# Pairing a minibinder with a strand of a DUF6894 protein

An exposed β-strand poses two chemical problems at once: its backbone needs hydrogen-bond partners, and its mixture of nonpolar and charged side chains needs compatible neighbours. Here the strand belongs to a DUF6894 domain-containing protein from Methylorubrum, and its partner is an 81-residue minibinder. All structures and changes in binding described here are computed predictions, with no measurement behind them.

Target sequence: MTVQRYHFHCVGRGGDAVFDLTGRWVARPRALGLQADRIARAVMDGAPGTDWTDWLVDVHDARGRRVLVRAFEDARSAK

Starting binder: MDEVDLKGLSSEEAFKKVIDEAIKKSYEHLKENGVDEVEIQKRLKNFKELKERGDLDFSEDFNVFLRVKKDGSVKIFVEKQ

Co-folded model of the target and the binder:
């Protein structure tokens, strides 16, 4: 089983974005949703007065391929 | 966007390399959005000061993020895994 690096970019409206510069090593691909939710919550916590409507976590693998998209709204209600 | 390669670097070297990449990406983004050079340097000053402090304990368990807002403002934040 190979640990792979993923980048957890976040995109909003009109050029509003958060870029993951370093990436994060994840051993289990099924954990990507959990990691995306943690990133979304951290971003929201850093700017509590911001409207996060339509924001997404846009997860890319090391080759730049999109592997998961997760809504910020889903991260707030994460089970 | 290219990965920042941290292999073989000390924690301090890795931190500085990540901050350098953040400065580079912020500069490119601000320039593409029409911000003049003087204003770009004002906005990047805090990132350059963060680089020179070198007091964060950095490891591969940290993600470094670049926040870019619609108005062209940028900031860096760090998320521990």
């Amino acid at each position: 089983m190979t640990v792979q690096r993923y980048h957890f970019h976040c995109v909003g409206r009109g050029g509003d974005a958060v870029f993951d510069l370093t990436g994060r090593w994840v051993a289990r691909p099924r954990a990507l949703g959990l990691q995306a939710d943690r990133i979304a919550r951290a971003v929201m916590d850093g700017a509590p007065g911001t409207d996060w409507t339509d924001w997404l976590v846009d997860v890319h693998d090391a080759r730049g391929r999109r592997v998961l998209v997760r809504a910020f709204e889903d991260a707030r209600s994460a089970k | 966007m290219d990965e920042v390669d941290l292999k073989g670097l000390s924690s301090e070297e890795a931190f500085k390399k990540v901050i350098d990449e953040a400065i580079k990406k912020s500069y490119e983004h601000l320039k593409e959005n029409g911000v003049d050079e003087v204003e770009i340097q004002k906005r990047l000053k805090n990132f350059k000061e963060l680089k020179e402090r070198g007091d964060l304990d950095f490891s591969e368990d940290f993600n470094v993020f670049l926040r870019v807002k619609k108005d062209g403002s940028v900031k860096i934040f760090v998320e521990k895994q």

The binder's first strand pairs with the target through backbone hydrogen bonds from V64, L66 and V68 to target L21, F19 and A17, respectively. Between them, binder F65 lies against target V18, D20 and I39, and binder R67 forms a salt bridge with target D16. Every substitution is in the binder, and each candidate is built from and compared with the reference, the best design so far.

## The chain termini and the paired strand

A22M+Q81D scores below the starting design. In the first helix, binder A22 only grazes target L21, while the terminal Q81 contacts target R24 and makes a backbone hydrogen bond with target R38. The candidate has no reliable bound model, so the effects of added bulk and added charge remain unresolved.

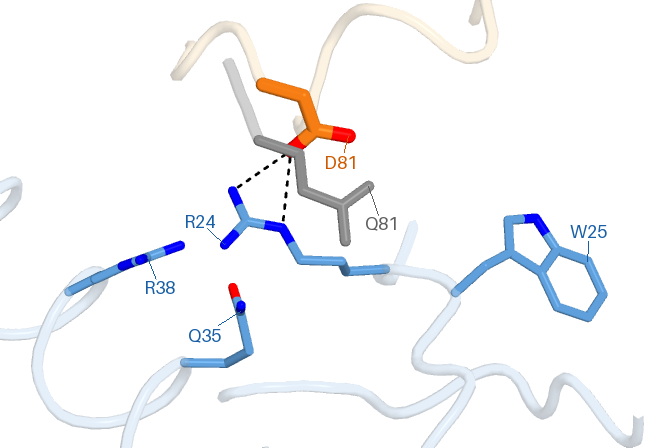
Q81D near target R24, W25, Q35 and R38, with the old side chain gray, the new one orange and target residues blue. Each close-up shows one of several predicted models, with close polar atoms joined by dashes; the discussion ignores those that don't recur across predictions.

With E3I+V68I, the modelled interface improves, and this candidate becomes the reference. In the N-terminal loop, I3 rests against target H7 and A62, which the glutamate hardly reached. I68 keeps the backbone bond to target A17 and the contact with F19, while binder H29 gains contacts with target G15 and F19. Extra nonpolar surface plausibly helps, although neither substitution is isolated.

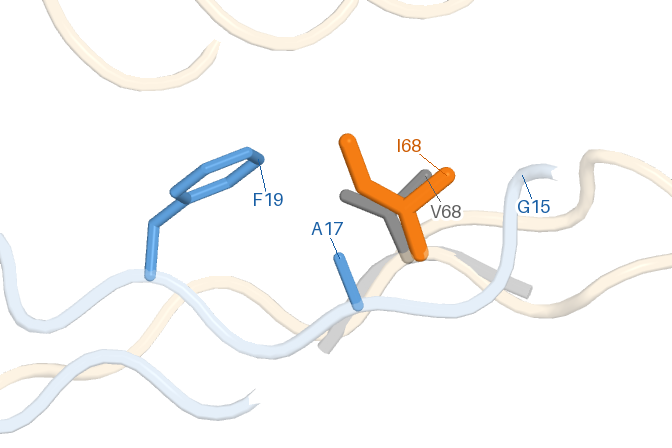
V68I beside target G15, A17 and F19.

V4L+F62D is predicted to be beneficial, and both substitutions are carried forward. Before and after, loop position 4 only skims target L21 and T22, and strand position 62 only skims T22. These contacts do not explain the gain.

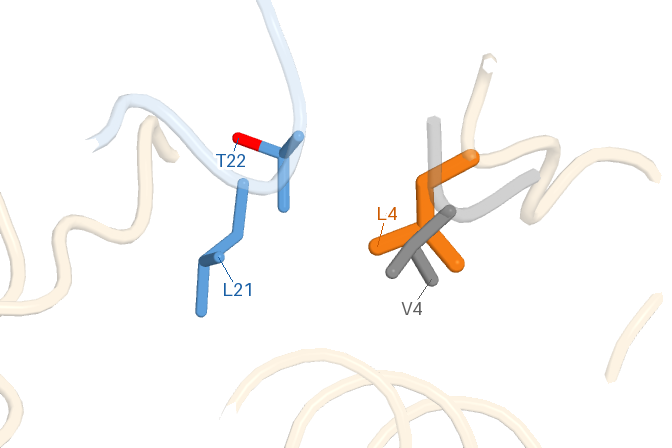
V4L beside target L21 and T22.

R67E+F77W scores level with the reference, which is retained. Charge reversal at position 67 replaces the salt bridge to target D16 and contact with W55 with a contact to V18. On the second strand, position 77 trades target V18 for V43, and binder K70 gains a backbone hydrogen bond to target D16. Losses and gains may cancel.

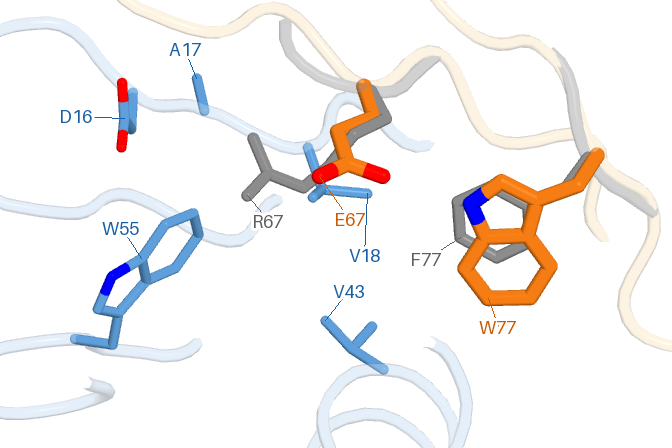
R67E+F77W among target D16, A17, V18, V43 and W55.

The modelled interface deteriorates with I3M+I68K. Position 3 still meets target A62, and K68 retains target A17 and F19. However, binder H29 loses target G15, and binder R67 loses target W55. A charge beside the target's F19 ring may unsettle this area, though the methionine could also contribute.

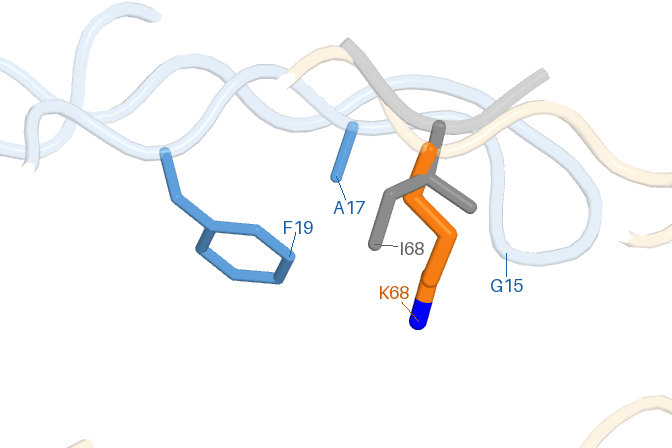
I68K beside target G15, A17 and F19.

## The first helix and the central strand

E21P+K69R scores far below the reference. Both original side chains are peripheral, E21 near target L21 and K69 near target D16, and the candidate cannot be placed on the target with confidence. Proline lacks the amide hydrogen that a helix needs, so damage to the first helix is a plausible cause.

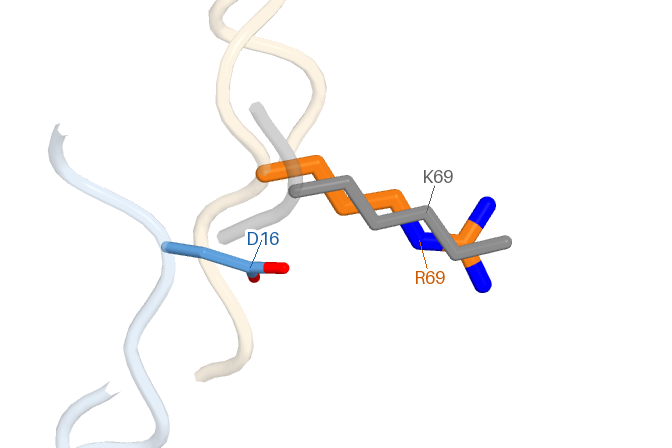
K69R beside target D16.

A22W+R67Q is predicted to be strongly deleterious. No dependable complex emerges. Glutamine cannot reproduce the salt bridge to target D16, but R67E also lost that bridge in a neutral candidate. Suspicion therefore leans toward the tryptophan, which may crowd a small helical site at the margin of target L21.

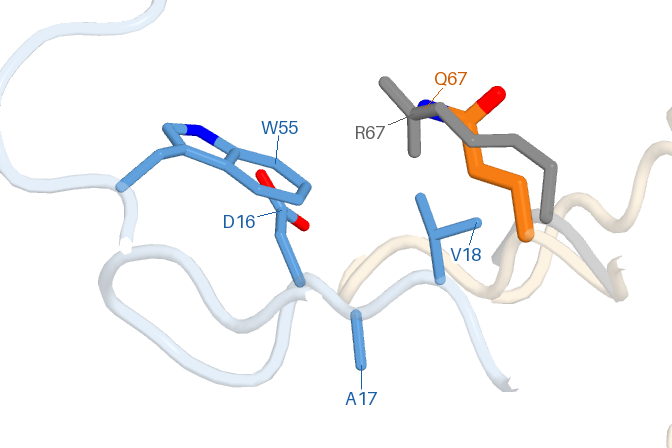
R67Q among target D16, A17, V18 and W55.

L66F+E79D scores below the reference. F66 preserves the backbone bond to target F19 and the contact with L21, but loses leucine's packing against F19. On the second strand, D79 maintains the salt bridge that E79 makes with target R24 in this reference. The rigid ring may fit less well than leucine, though the shorter acid could share the cost.

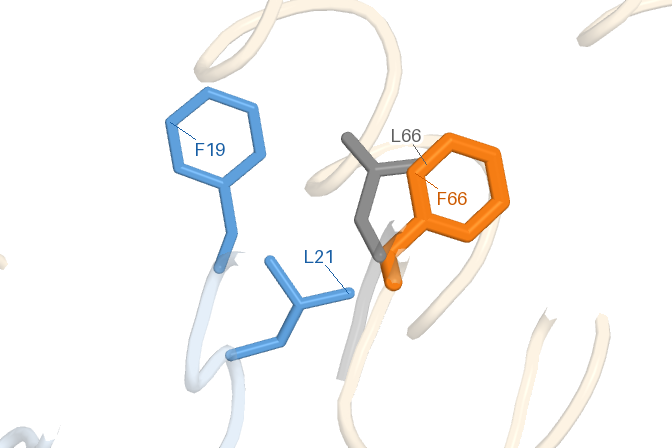
L66F beside target F19 and L21.

Under V64I+K69M, the modelled interface deteriorates. I64 retains valine's backbone bonds to target L21 and T22 and its packing with T22, while M69 only brushes target G15 and D16. The nearly unchanged strand contacts leave the decline unexplained.

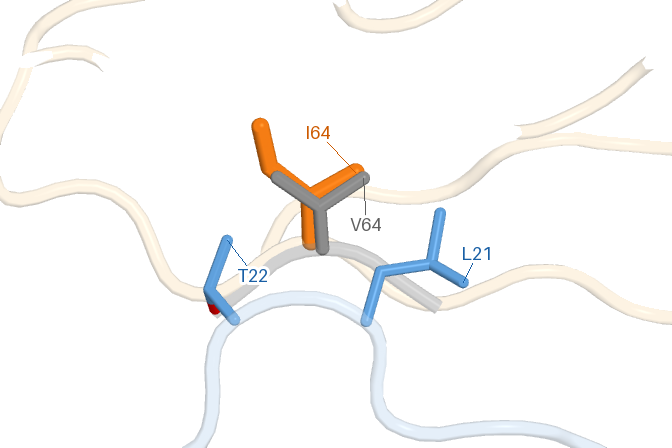
V64I beside target L21 and T22.

For F65H+L66F, the prediction is strongly deleterious. In the reference, these central strand residues together cover target V18, F19, D20, L21 and I39; the candidate has no trustworthy bound arrangement. A more polar ring at 65 may suit the target's V18 and I39 poorly, adding to any misfit at 66.

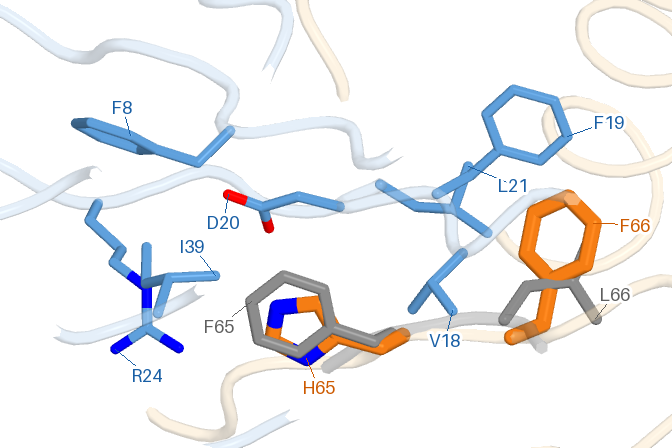
F65H+L66F among target V18, F19, D20, L21 and I39.

V64Y+K69N scores below the reference. Tyrosine keeps the bonds to target L21 and T22, and position 69 stays marginal. Nearby, binder R67 loses target D16 and W55, while binder K70 exchanges its contact with target G14 for a backbone hydrogen bond to D16. That rearrangement may account for the loss.

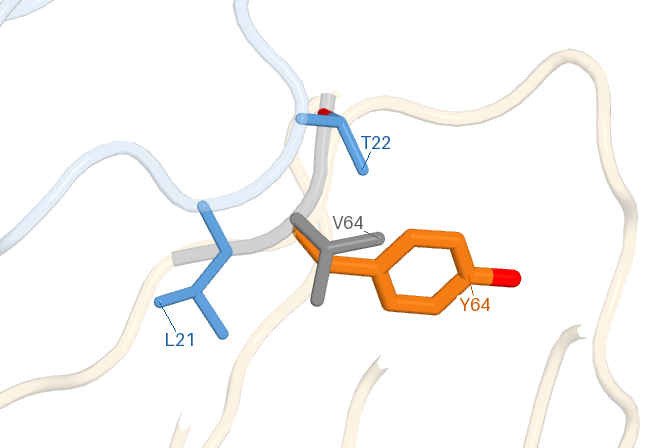
V64Y beside target L21 and T22.

With A22P+K70E, the modelled interface deteriorates sharply. Binder A22 lies at the fringe of target L21 and loop residue K70 touches target G14, but their replacements cannot be located reliably. Proline may distort the helix, and glutamate may be repelled by target D16.

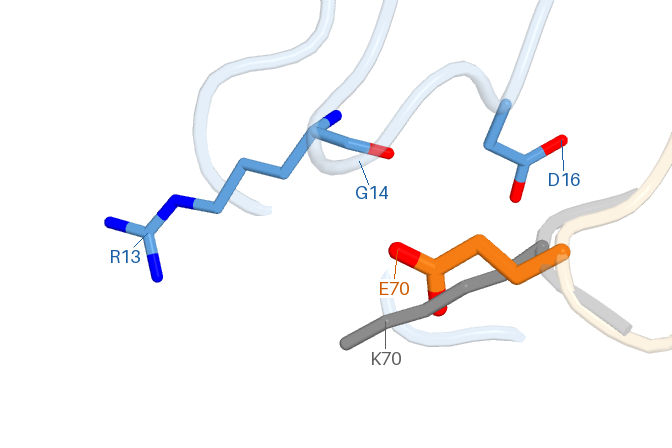
K70E near target R13, G14 and D16.

## The surface around the target helix

E79V+Q81Y is predicted to be neutral and is not adopted. V79 gives up the salt bridge to target R24 and scarcely reaches I39 and A42. Y81 keeps the contact with target R24, adds Q35 and R38, and hydrogen-bonds to Q35, while binder F77 gains target V43. The new contacts may offset the lost charge pair.

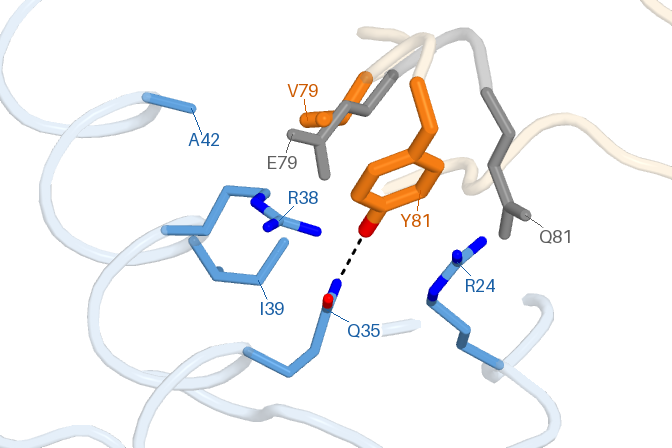
E79V+Q81Y among target R24, Q35, R38, I39 and A42.

L4M+F65I scores above the reference and replaces it. M4 remains peripheral near target L21, and I65 keeps target D20 while losing V18 and I39. Binder R67, K70 and F77 also lose contact with target W55, G14 and V18, respectively. These losses offer no explanation for the improvement.

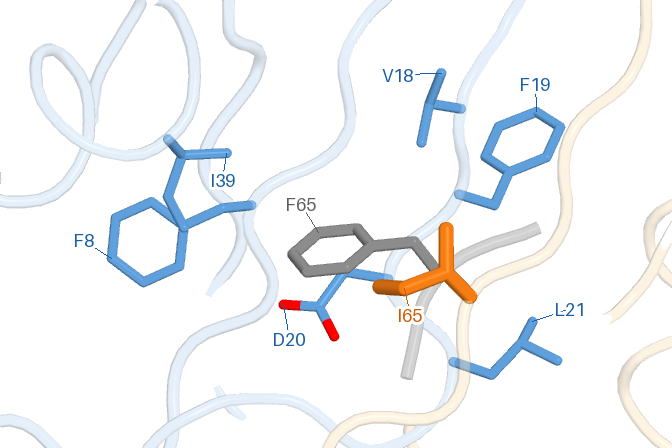
F65I among target F8, V18, D20 and I39.

The modelled interface improves with I65F+K80R, which becomes the reference. The restored phenylalanine regains target V18 and I39, and R80, on the second strand, lightly approaches target R24 and R38, where lysine had no stable contact. The binder also shifts: its I3 gains target H9, V11 and F19, while its H29 leaves target G15 and F19. The ring, the arginine and the shift could each contribute.

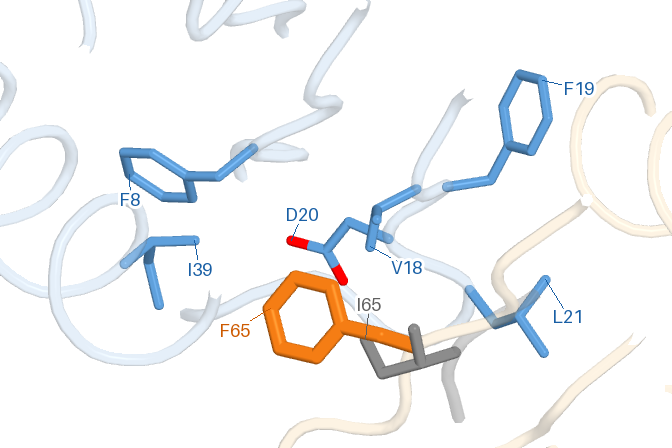
I65F among target F8, V18, D20 and I39.

## The face around target F19 and L21

L66V+I68V scores far below the reference. Both valines maintain the strand pairing and touch target F19, but the binder moves. Its M1 loses target F19 and its I3 loses target H9 and V11, as its K25 picks up target F19 and its H29 picks up target G15 and A17. Shorter strand side chains may favor a placement that suits the N-terminal loop less well.

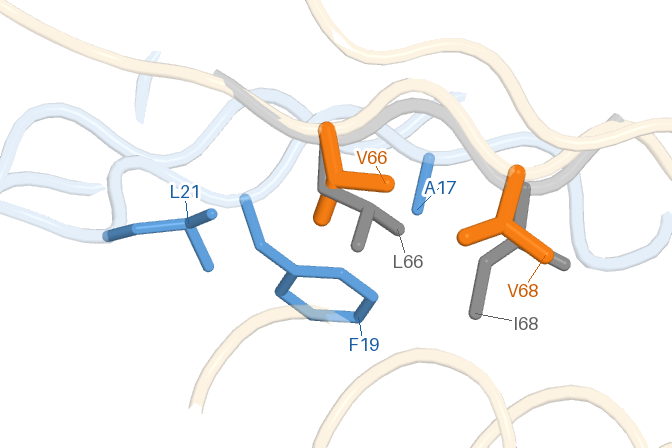
L66V+I68V beside target A17, F19 and L21.

S11P+I68V is predicted to be strongly deleterious. In the first helix, S11 hydrogen-bonds to target H7 and pairs with the backbone of target A62. Proline, with neither a hydroxyl nor an amide hydrogen, makes no lasting contact. V68 keeps its local contacts, but binder I3 loses target H9, V11 and F19. The missing serine bonds probably contribute, although their effect is not isolated.

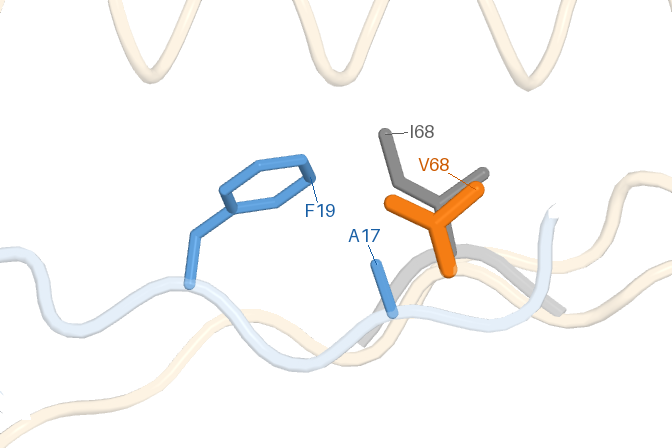
I68V beside target A17 and F19.

With V18Q+F77N, the modelled interface deteriorates severely. In the reference, binder V18 in the first helix covers target F19 and L21, and binder F77 covers target V18. The candidate yields no convincing complex. Polar amides are likely poor partners for these hydrophobic patches and may also weaken the binder's fold.

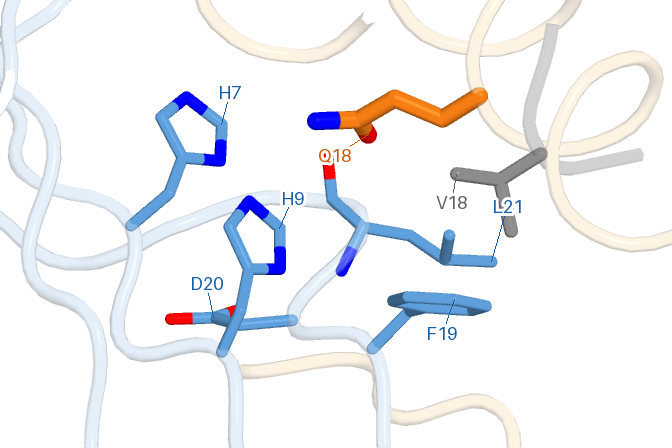
Binder V18Q among target H7, H9, F19, D20 and L21.

R43N+I68V scores below the reference. Position 43, in the second helix, has no persistent target contact in either form, and V68 retains target A17 and F19. The binder nevertheless shifts, its M1 losing target F19 and its I3 losing target H9 and V11. Binder H29 gains target G15 and F19, and binder N63 packs against target R24. Every candidate with I68V loses those I3 contacts, which suggests, without proving, that isoleucine helps maintain the placement.

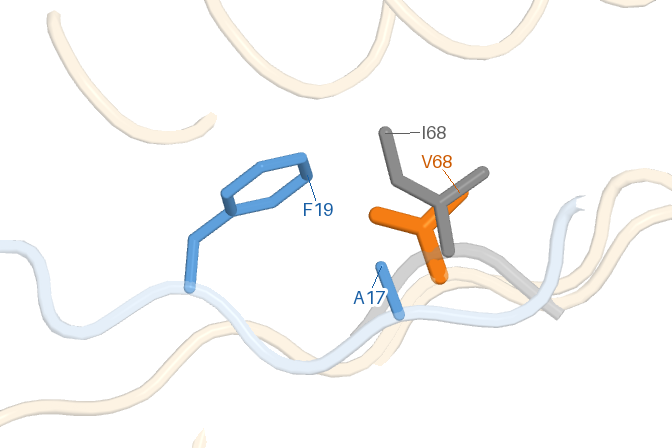
I68V next to target A17 and F19.

## The assembled interface

The best design is the one produced by I65F+K80R. It carries E3I+V4M+F62D+V68I+K80R relative to the start, scores far above it, and has a confidently predicted interface.

Final binder: MDIMDLKGLSSEEAFKKVIDEAIKKSYEHLKENGVDEVEIQKRLKNFKELKERGDLDFSEDDNVFLRIKKDGSVKIFVERQ

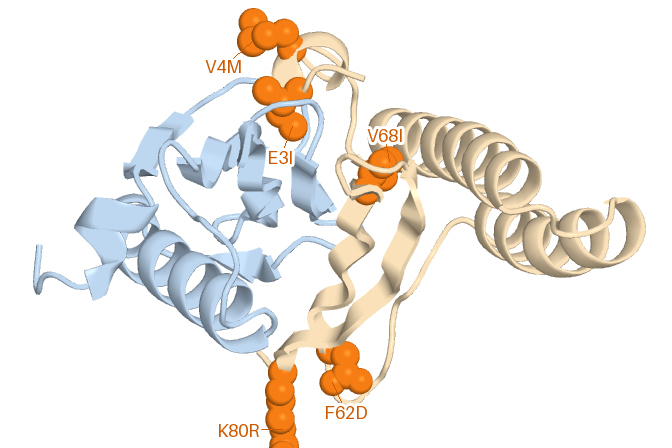
The final complex, with the target pale blue, the binder pale orange and side chains that differ from the start as orange spheres.

The predictions favor a binder strand whose positions 64, 66 and 68 pair with target L21, F19 and A17, carrying valine, leucine and isoleucine, respectively. Phenylalanine at binder position 65 reaches target V18 and I39, although isoleucine also appears in an improved candidate. Polar residues flank this core: binder N63 hydrogen-bonds to target D20, T22 and R24, and binder R67 pairs with target D16. The salt bridges from positions 67 and 79 appear replaceable when other contacts are gained.

Beyond the strand, the favored design places nonpolar I3 and V18 against target F19, and an aromatic residue at 77 near target V18. Its S11 supplies hydrogen bonds to target H7 and A62, while the backbones of its G8 and L9 bond to target G64.

The predictions disfavor candidates with proline in the first helix, bulkier residues at 22, 64 or 66, polar replacements at 18, 65, 68 or 77, or shortened side chains at 66 and 68. Because the substitutions come in pairs, each of these single-position preferences remains an inference.